The target is a GntR family transcriptional regulator from Kallipyga.

Target sequence: MTKTKAVFETVQDQILEDLLSGVYQAGDPVPDRESLRMAFRTNTETIDRAIQGLEARGLICREGEGLAFTRDGDRMALAREDLVQGHFQDFLDRARKLGMDDGEIRRFVLNKGGFHDQARG

Starting minibinder sequence: SEEEEEEEFLEELVEDLREDAREFLREALRQGMSPEDAFMFYFGRANRFFYDNYIDPALESGAISLEKGKRLFLKFAALIIDMIEEVLEELERE

Backbone model:
């Protein structure tokens, strides 16, 4: 069953990508709600849901009166694995939207081998 | 032919992304990301970029059929995969 990603999940993933790629650093204060709303061109409810989701996963934590990105390397590693799988799933979802069936998708993935091929080196 | 023109367009687009990919992948590896994860992060960003900026708008406007969209999507994905693998191989030799 193909699932469309909700807007708040997209924002959540983009915040995580920024954390994991170093745009945000571990332990940094999370930008305030207004800054995030402007950066992602969305509404306050969407930002709140994205932040709540990251907090529930332990990737954003309360520090004093505000919020900060986690310093927990194990949680960051799990988030990285989830995001990698999410990128693969997004590729599959786009392929299905374009009318590819499971056989075509499987054939492409196996023939190109890109999704796991550098471990073969 | 149309297919030759499509391939040339996609190759040029992917080549335009090569230095961006190199900068991203070098930094990701420097920060300790595995080559496999770094590959997927860049592939995911490139795939989204191509779909959102080329495929989806062209489908919405009727400029391409669904079948042509599928062909372009798969060709771009294949070219990006090859480019990322080349860059990662080059970075390994540095």
């Amino acid at each position: 069953m193909t699932k469309t990603k909700a807007v708040f999940e997209t924002v959540q993933d983009q915040i995580l990508e920024d954390l994991l790629s170093g745009v945000y650093q571990a332990g940094d204060p999370v930008p305030d709600r207004e800054s995030l709303r402007m950066a992602f061109r969305t509404n306050t409810e969407t930002i709140d849901r994205a932040i709540q989701g990251l907090e529930a996963r332990g990737l954003i934590c309360r520090e004093g009166e505000g919020l900060a990105f986690t310093r927990d390397g194990d949680r960051m590693a799990l988030a990285r694995e989830d995001l990698v799988q999410g990128h693969f799933q997004d590729f599959l979802d786009r392929a299905r939207k374009l009318g590819m069936d499971d056989g075509e998708i499987r054939r492409f993935v196996l023939n190109k081998g890109g999704f796991h091929d550098q471990a073969r080196g | 032919s149309e297919e030759e023109e499509e391939e040339e367009f996609l190759e040029e687009l992917v080549e335009d992304l090569r230095e961006d990919a190199r900068e991203f992948l070098r930094e990701a590896l420097r920060q300790g990301m595995s080559p496999e994860d770094a590959f997927m992060f860049y592939f995911g960003r490139a795939n989204r970029f191509f779909y959102d900026n080329y495929i989806d708008p062209a489908l919405e406007s009727g400029a391409i059929s669904l079948e042509k969209g599928k062909r372009l999507f798969l060709k771009f994905a294949a070219l990006i995969i090859d480019m990322i693998e080349e860059v990662l191989e080059e970075l390994e030799r540095e």

All structures and binding effects here are computed rather than measured, so any of them could be mistaken.

The first design makes the mutation Ala77→Trp in the binder's third helix, where the alanine rests against target Phe108. Carrying Ala77→Trp, the binder is predicted to bind worse than the starting design, which remains the reference. The indole reaches target Phe91 and Val109 as well, but binder Ile81 comes off Phe108 and binder Asp82 loses its salt bridge to target Lys112. The ring probably needs more room than there is and displaces its neighbors.

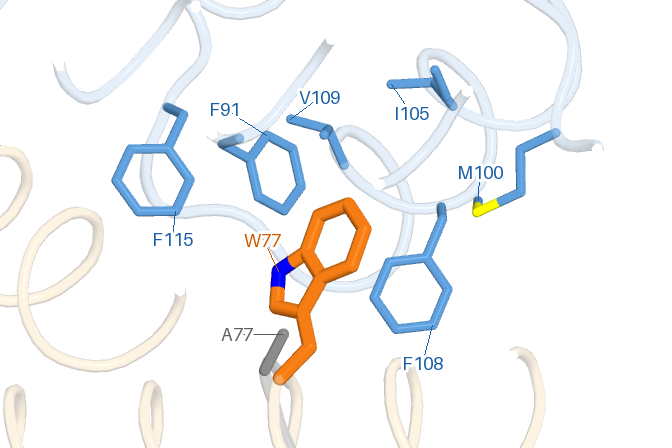
Ala77→Trp near target Phe91, Phe108 and Val109, with the old side chain gray, the new one orange and the target's residues blue. In every panel, a dashed line is a polar contact in that particular model; the text counts only contacts that most of the models share.

Lys70→Arg, on the same helix, replaces a lysine that lies against target Met100 and pairs with Glu104. The mutation is likely a wash and is not kept. Arginine holds on to Met100 but drops the salt bridge, which suggests that this ion pair contributes little.

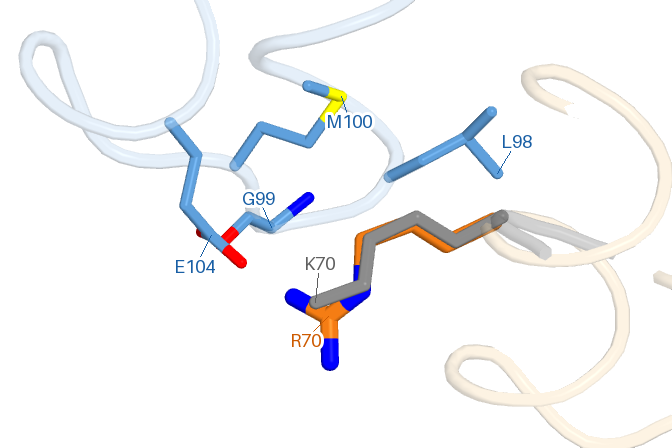
Lys70→Arg with target Leu98, Met100 and Glu104.

Leu66→Ile/Phe73→Met alters two third-helix residues that share target Leu98, with the phenylalanine also touching Phe91, Arg94 and Ala95. The predicted effect on binding is strongly unfavorable. Both new side chains keep the old partners, so the contacts alone do not explain the drop. A flexible methionine may fill the site less well than a flat ring, though the β-branched isoleucine could also be responsible.

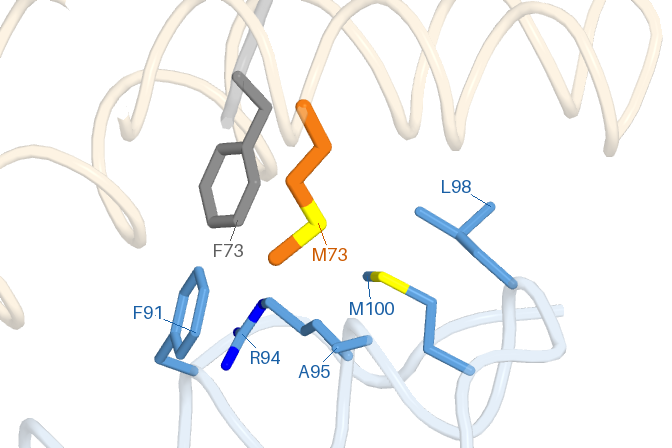
Phe73→Met among target Phe91, Arg94, Ala95 and Leu98.

Phe73→Trp/Leu74→Trp enlarges that same phenylalanine and the adjacent leucine, which sits on target Met100 and Phe108. Against the reference, this variant is expected to bind more weakly. The tryptophans retain those contacts, and Trp74 adds target Glu104, but binder Arg45 and Asn47 lose their bonds to target Glu17 and Arg94. I suspect the paired indoles are too bulky to let the helices settle as before.

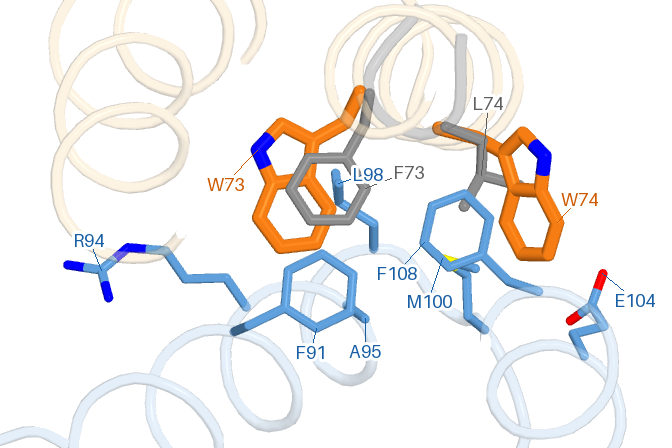
Phe73→Trp/Leu74→Trp against target Phe91, Leu98, Met100 and Phe108.

Arg45→Lys/Phe73→Leu combines a smaller residue in the phenylalanine's site with a change to the second-helix arginine that pairs with target Glu17. For this binder, the modelled association is disfavored relative to the reference. Lys45 gives up the salt bridge and only grazes target His87, while Leu73 no longer reaches target Arg94. Either loss could matter, but no design replacing Phe73 has matched the original so far.

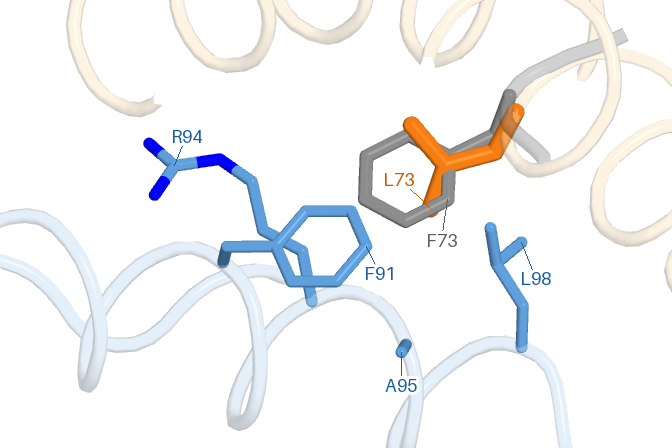
Phe73→Leu with target Phe91, Arg94, Ala95 and Leu98.

Asp37→Gln changes a residue near the start of the second helix that lies against target Arg80 and Val84. With this mutation, the binder is predicted to bind better, and the design becomes the reference. Glutamine touches the same residues, so the gain is not obvious from the contacts. A longer, neutral side chain may be more comfortable than a carboxylate beside hydrophobic Val84 and acidic Glu81 of the target.

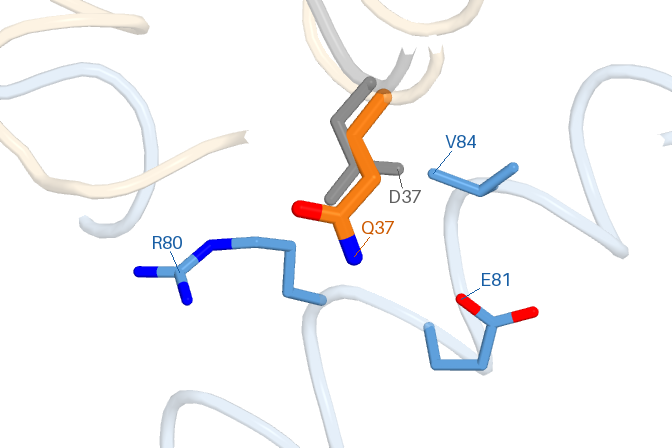
Asp37→Gln beside target Arg80, Glu81 and Val84.

Glu27→Gln/Arg45→Trp involves two lightly engaged residues. The first-helix glutamate brushes target Ser21, Gly22 and Gln25, and in this reference the arginine only skims Glu17, Asp18 and His87. The pair is likely a setback. Trp45 settles on target His87, but binder Met40 loses that histidine and binder Phe41 loses target Leu20. The new ring seems to compete with existing packing, although the effect of Gln27 cannot be separated out.

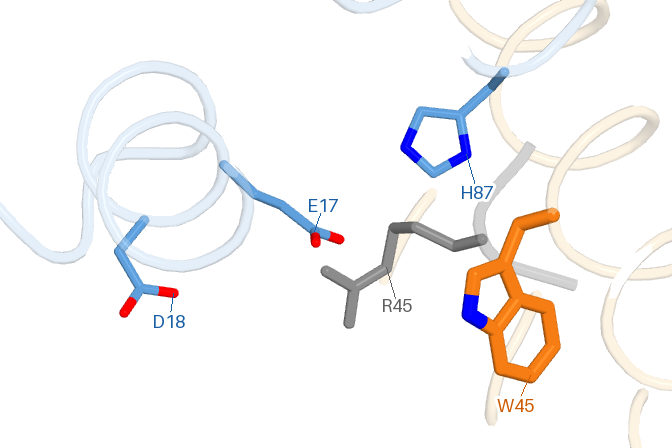
Arg45→Trp near target Glu17, Asp18 and His87.

Gly44→Leu/Asn47→Asp sits in the middle of the second helix, where the glycine is just within reach of target His87 and the asparagine hydrogen-bonds to Arg94. No real effect on binding is predicted, and the reference stands. Leu44 packs against target His87, Phe88 and Phe91, and Asp47 forms a salt bridge with Arg94. Those apparent gains may be offset by the first helix, which loses contacts with target Ser21 and Gly22.

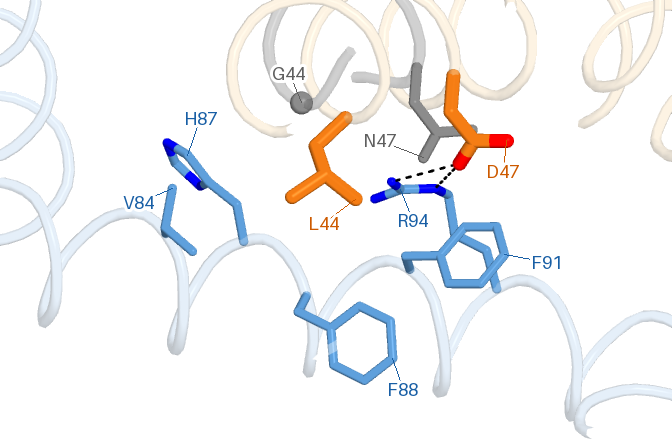
Gly44→Leu/Asn47→Asp facing target His87, Phe88, Phe91 and Arg94.

Gly44→Pro/Arg45→Gln changes the same glycine and the arginine beside it, both only loosely associated with target His87. This variant should bind far more weakly than the reference. Both new residues touch His87, and the proline also meets target Phe88. However, proline cannot donate a backbone hydrogen bond and probably distorts the helix. Removing a positive charge near target Glu17 may add to the cost.

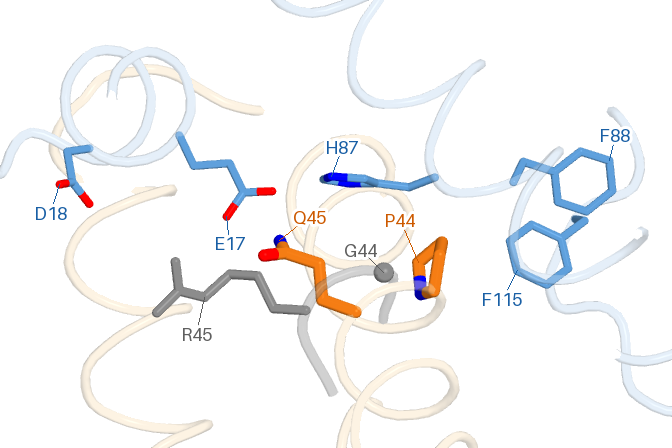
Gly44→Pro/Arg45→Gln with target Glu17, His87 and Phe88.

Phe39→Leu/Met40→Ile lies early in the second helix. The phenylalanine contacts target Gly114 and Phe115, and the methionine spreads across Val84, His87, Phe88, Phe115 and Gln118. The computed association is favored over the reference, so both mutations are carried forward. Leu39 keeps Gly114, and Ile40 keeps Val84, Phe115 and Gln118. The footprint shrinks, so the benefit may come from compact side chains fitting more easily, and I cannot assign it to either one.

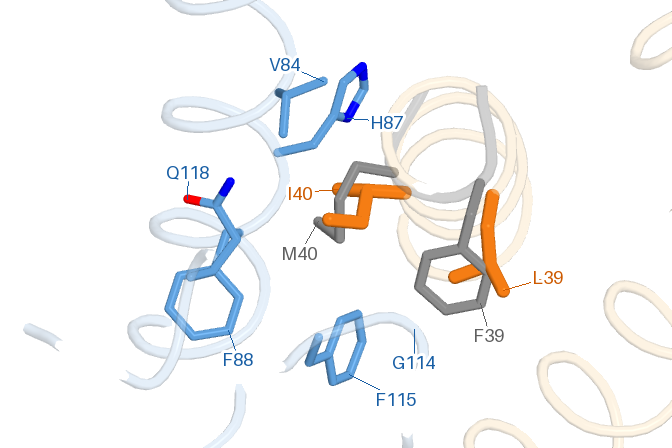
Phe39→Leu/Met40→Ile near target Val84, His87, Gly114 and Phe115.

Gly44→Leu/Lys70→Tyr again fills the space by target His87, and also replaces the lysine that contacts target Met100 and Glu104. Carrying both, the binder is predicted to bind far worse. Leu44 finds the same aromatic residues as before and Tyr70 stays on Met100 without the salt bridge, but the whole binder shifts and its Gln37 leaves target Glu81 and Val84. Leu44 and loss of the ion pair were each tolerated earlier, which casts suspicion on the tyrosine ring, although the background has since changed.

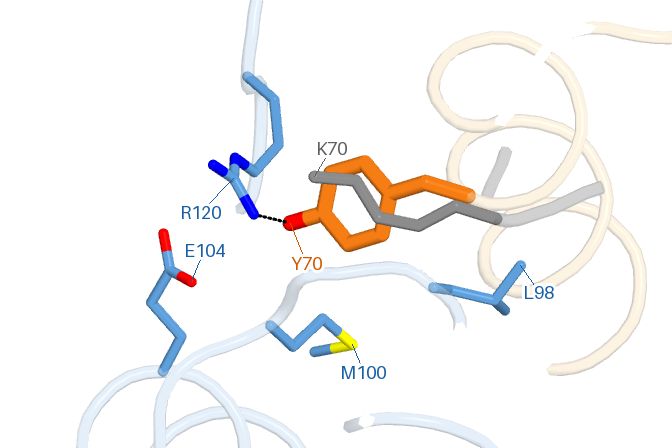
Lys70→Tyr beside target Leu98, Met100 and Glu104.

Gln37→Val/Tyr51→Arg affects both ends of the second helix's binding face. The glutamine now hydrogen-bonds to target Glu81 and rests on Val84, while the tyrosine lies on Arg94 and Leu98. This is likely a major setback. The complex cannot be modelled reliably, so there are no new contacts to interpret. Plausibly, Arg51 is repelled by target Arg94 and Lys97, while valine cannot replace the glutamine's hydrogen bond.

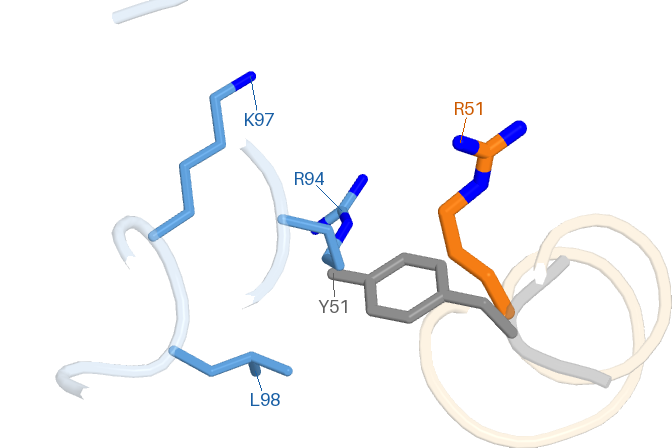
Tyr51→Arg with target Arg94, Lys97 and Leu98.

Glu36→Ile/Phe41→Tyr pairs a glutamate that scarcely reaches target His116 with a phenylalanine set among target Glu17, Leu20, Ser21, Leu83 and His87. The predicted effect is unfavorable. Ile36 finds no consistent partner, and Tyr41 loses Leu20 and Ser21. The added hydroxyl may be hard to accommodate near the target's leucines.

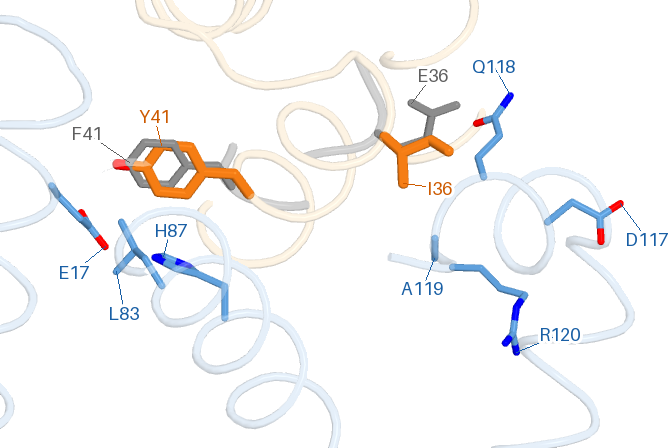
Glu36→Ile/Phe41→Tyr with target Glu17, Leu83, His87 and the C-terminal residues Asp117 to Arg120.

Phe41→Ile/Tyr51→Trp makes that phenylalanine aliphatic and enlarges the tyrosine lying on target Arg94 and Leu98. This variant is expected to bind more tightly, and it takes over as the reference. Ile41 sits against target Leu20, Leu83 and Val84, while Trp51 adds Lys97 to the tyrosine's contacts. The first helix engages too, with binder Phe24 on target Leu20 and binder Gln31 hydrogen-bonded to the backbone of target Leu19. A smaller residue at 41 may let that helix approach, and an indole suits the long aliphatic stems of arginine and lysine. Either mutation, or both, could supply the gain.

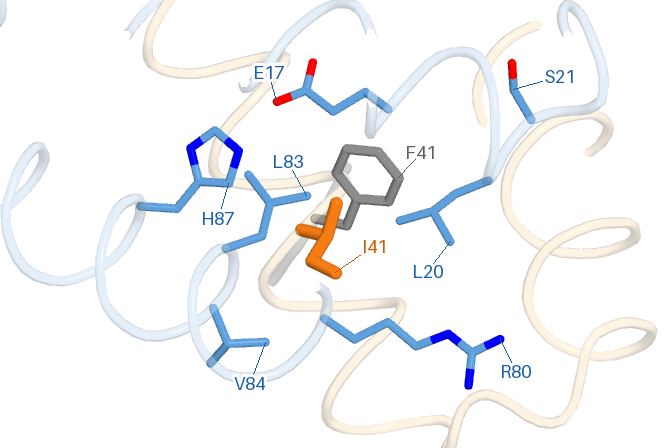
Phe41→Ile among target Leu20, Leu83, Val84 and His87.

Ile40→Asn puts a polar amide in place of a side chain touching target Val84 and Phe115. The predicted association is on par with the reference, which is retained. Asn40 keeps only Val84, but binder Phe43 and Ile81 pick up Phe115. Those neighbors may compensate, so position 40 need not be hydrophobic here.

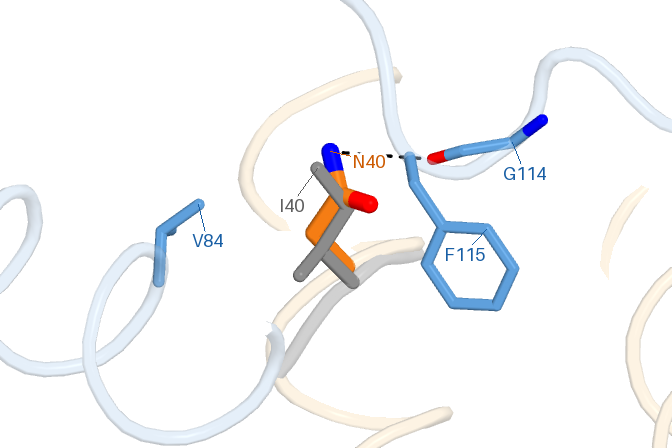
Ile40→Asn near target Val84, Gly114 and Phe115.

Glu36→Ile now appears alone, replacing a glutamate at the fringe of target Phe115. Carrying it, the binder should bind like the reference, and the mutation is left behind. The isoleucine merely brushes target Gly114, as one would expect of a peripheral position. This points to Tyr41 as the likelier problem in the earlier pair, allowing for the different background.

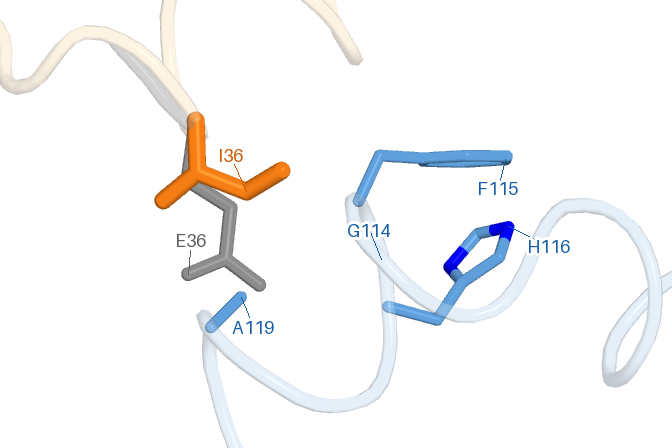
Glu36→Ile beside target Gly114, Phe115 and His116.

Glu36→Gln/Glu85→Lys removes two acidic residues with only glancing contacts, the first with target Phe115 and the second, on the third helix, with His116. The pair is likely a wash and is not adopted. Gln36 remains marginal, while Lys85 hydrogen-bonds to the backbone of target Lys112. An exposed bond like this probably gains little over one to water.

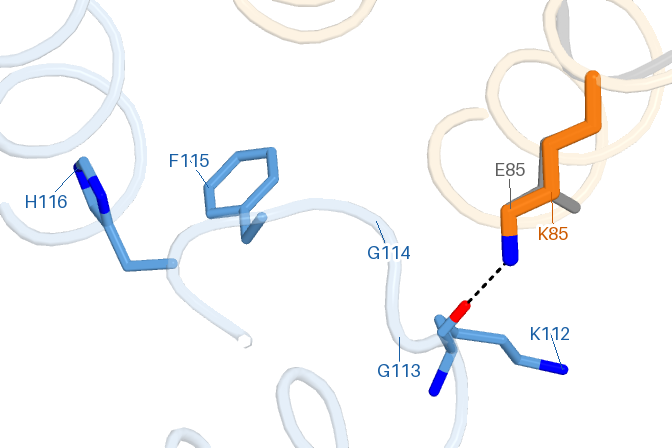
Glu85→Lys with target Lys112, Phe115 and His116.

Arg48→Pro/Leu74→Phe changes a second-helix arginine that now pairs with target Glu17, together with the leucine on target Met100 and Phe108. The computed effect is strongly unfavorable. Phe74 keeps the leucine's partners, but Pro48 loses the salt bridge and touches target Arg94, and binder Phe24 and Gln31 come away from target Leu20. A proline within the helix is again the obvious suspect, though the larger ring at 74 may contribute.

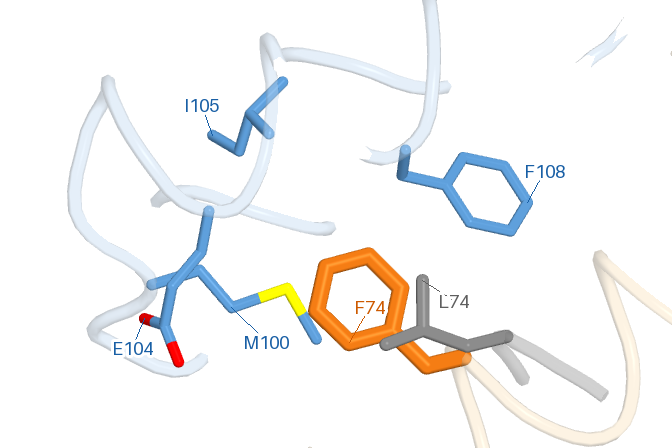
Leu74→Phe among target Met100, Glu104, Ile105 and Phe108.

Leu74→Met/Ile81→Asn replaces two third-helix residues that both rest on target Phe108. This variant and the reference are predicted to bind about equally, so the reference stays. Met74 keeps target Met100 and Phe108 and extends to Phe91. Asn81 trades Phe108 for target Lys112, hydrogen-bonding to its backbone. Either both changes are tolerated, or a gain at one cancels a loss at the other.

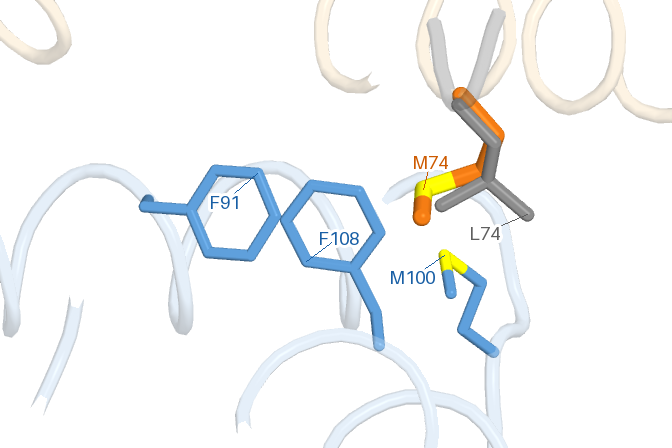
Leu74→Met with target Phe91, Met100 and Phe108.

The best design overall carries Asp37→Gln/Phe39→Leu/Met40→Ile/Phe41→Ile/Tyr51→Trp, all in the second helix. Its interface is modelled with confidence, and it is predicted to bind far better than the starting design.

Final sequence: SEEEEEEEFLEELVEDLREDAREFLREALRQGMSPEQALIIYFGRANRFFWDNYIDPALESGAISLEKGKRLFLKFAALIIDMIEEVLEELERE

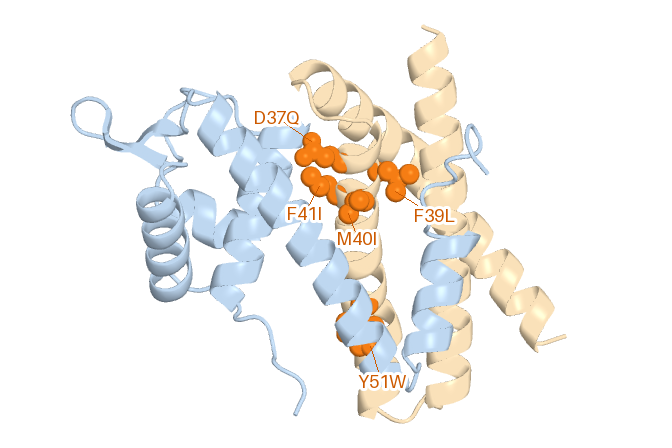
The whole final complex, with the target pale blue, the binder pale orange and the side chains that differ from the start as orange spheres.

For this target, the predictions favor well-fitted hydrophobic side chains over added bulk. Around target Leu20, Leu83 and Val84, they favor neutral glutamine at binder position 37 and compact aliphatic residues at 39 to 41, although 40 tolerates asparagine. Binder Phe24 and Gln31 extend this patch from the first helix. Along target Arg94, Lys97 and Leu98, they favor a large aromatic at binder position 51, with Phe73 retained beside target Phe91. Toward target Met100 and Phe108, the binder does best with lysine or arginine at 70, leucine or methionine at 74, and a small alanine at 77.

The predictions argue against tryptophan at 77 and, less directly because the mutations came in pairs, against prolines in the second helix, aromatics at 45, 70 or 74, tyrosine at 41 and arginine at 51. Binder Arg45 and Arg48, near target Glu17, seem worth keeping, but new polar bonds at the rim bring no clear predicted benefit.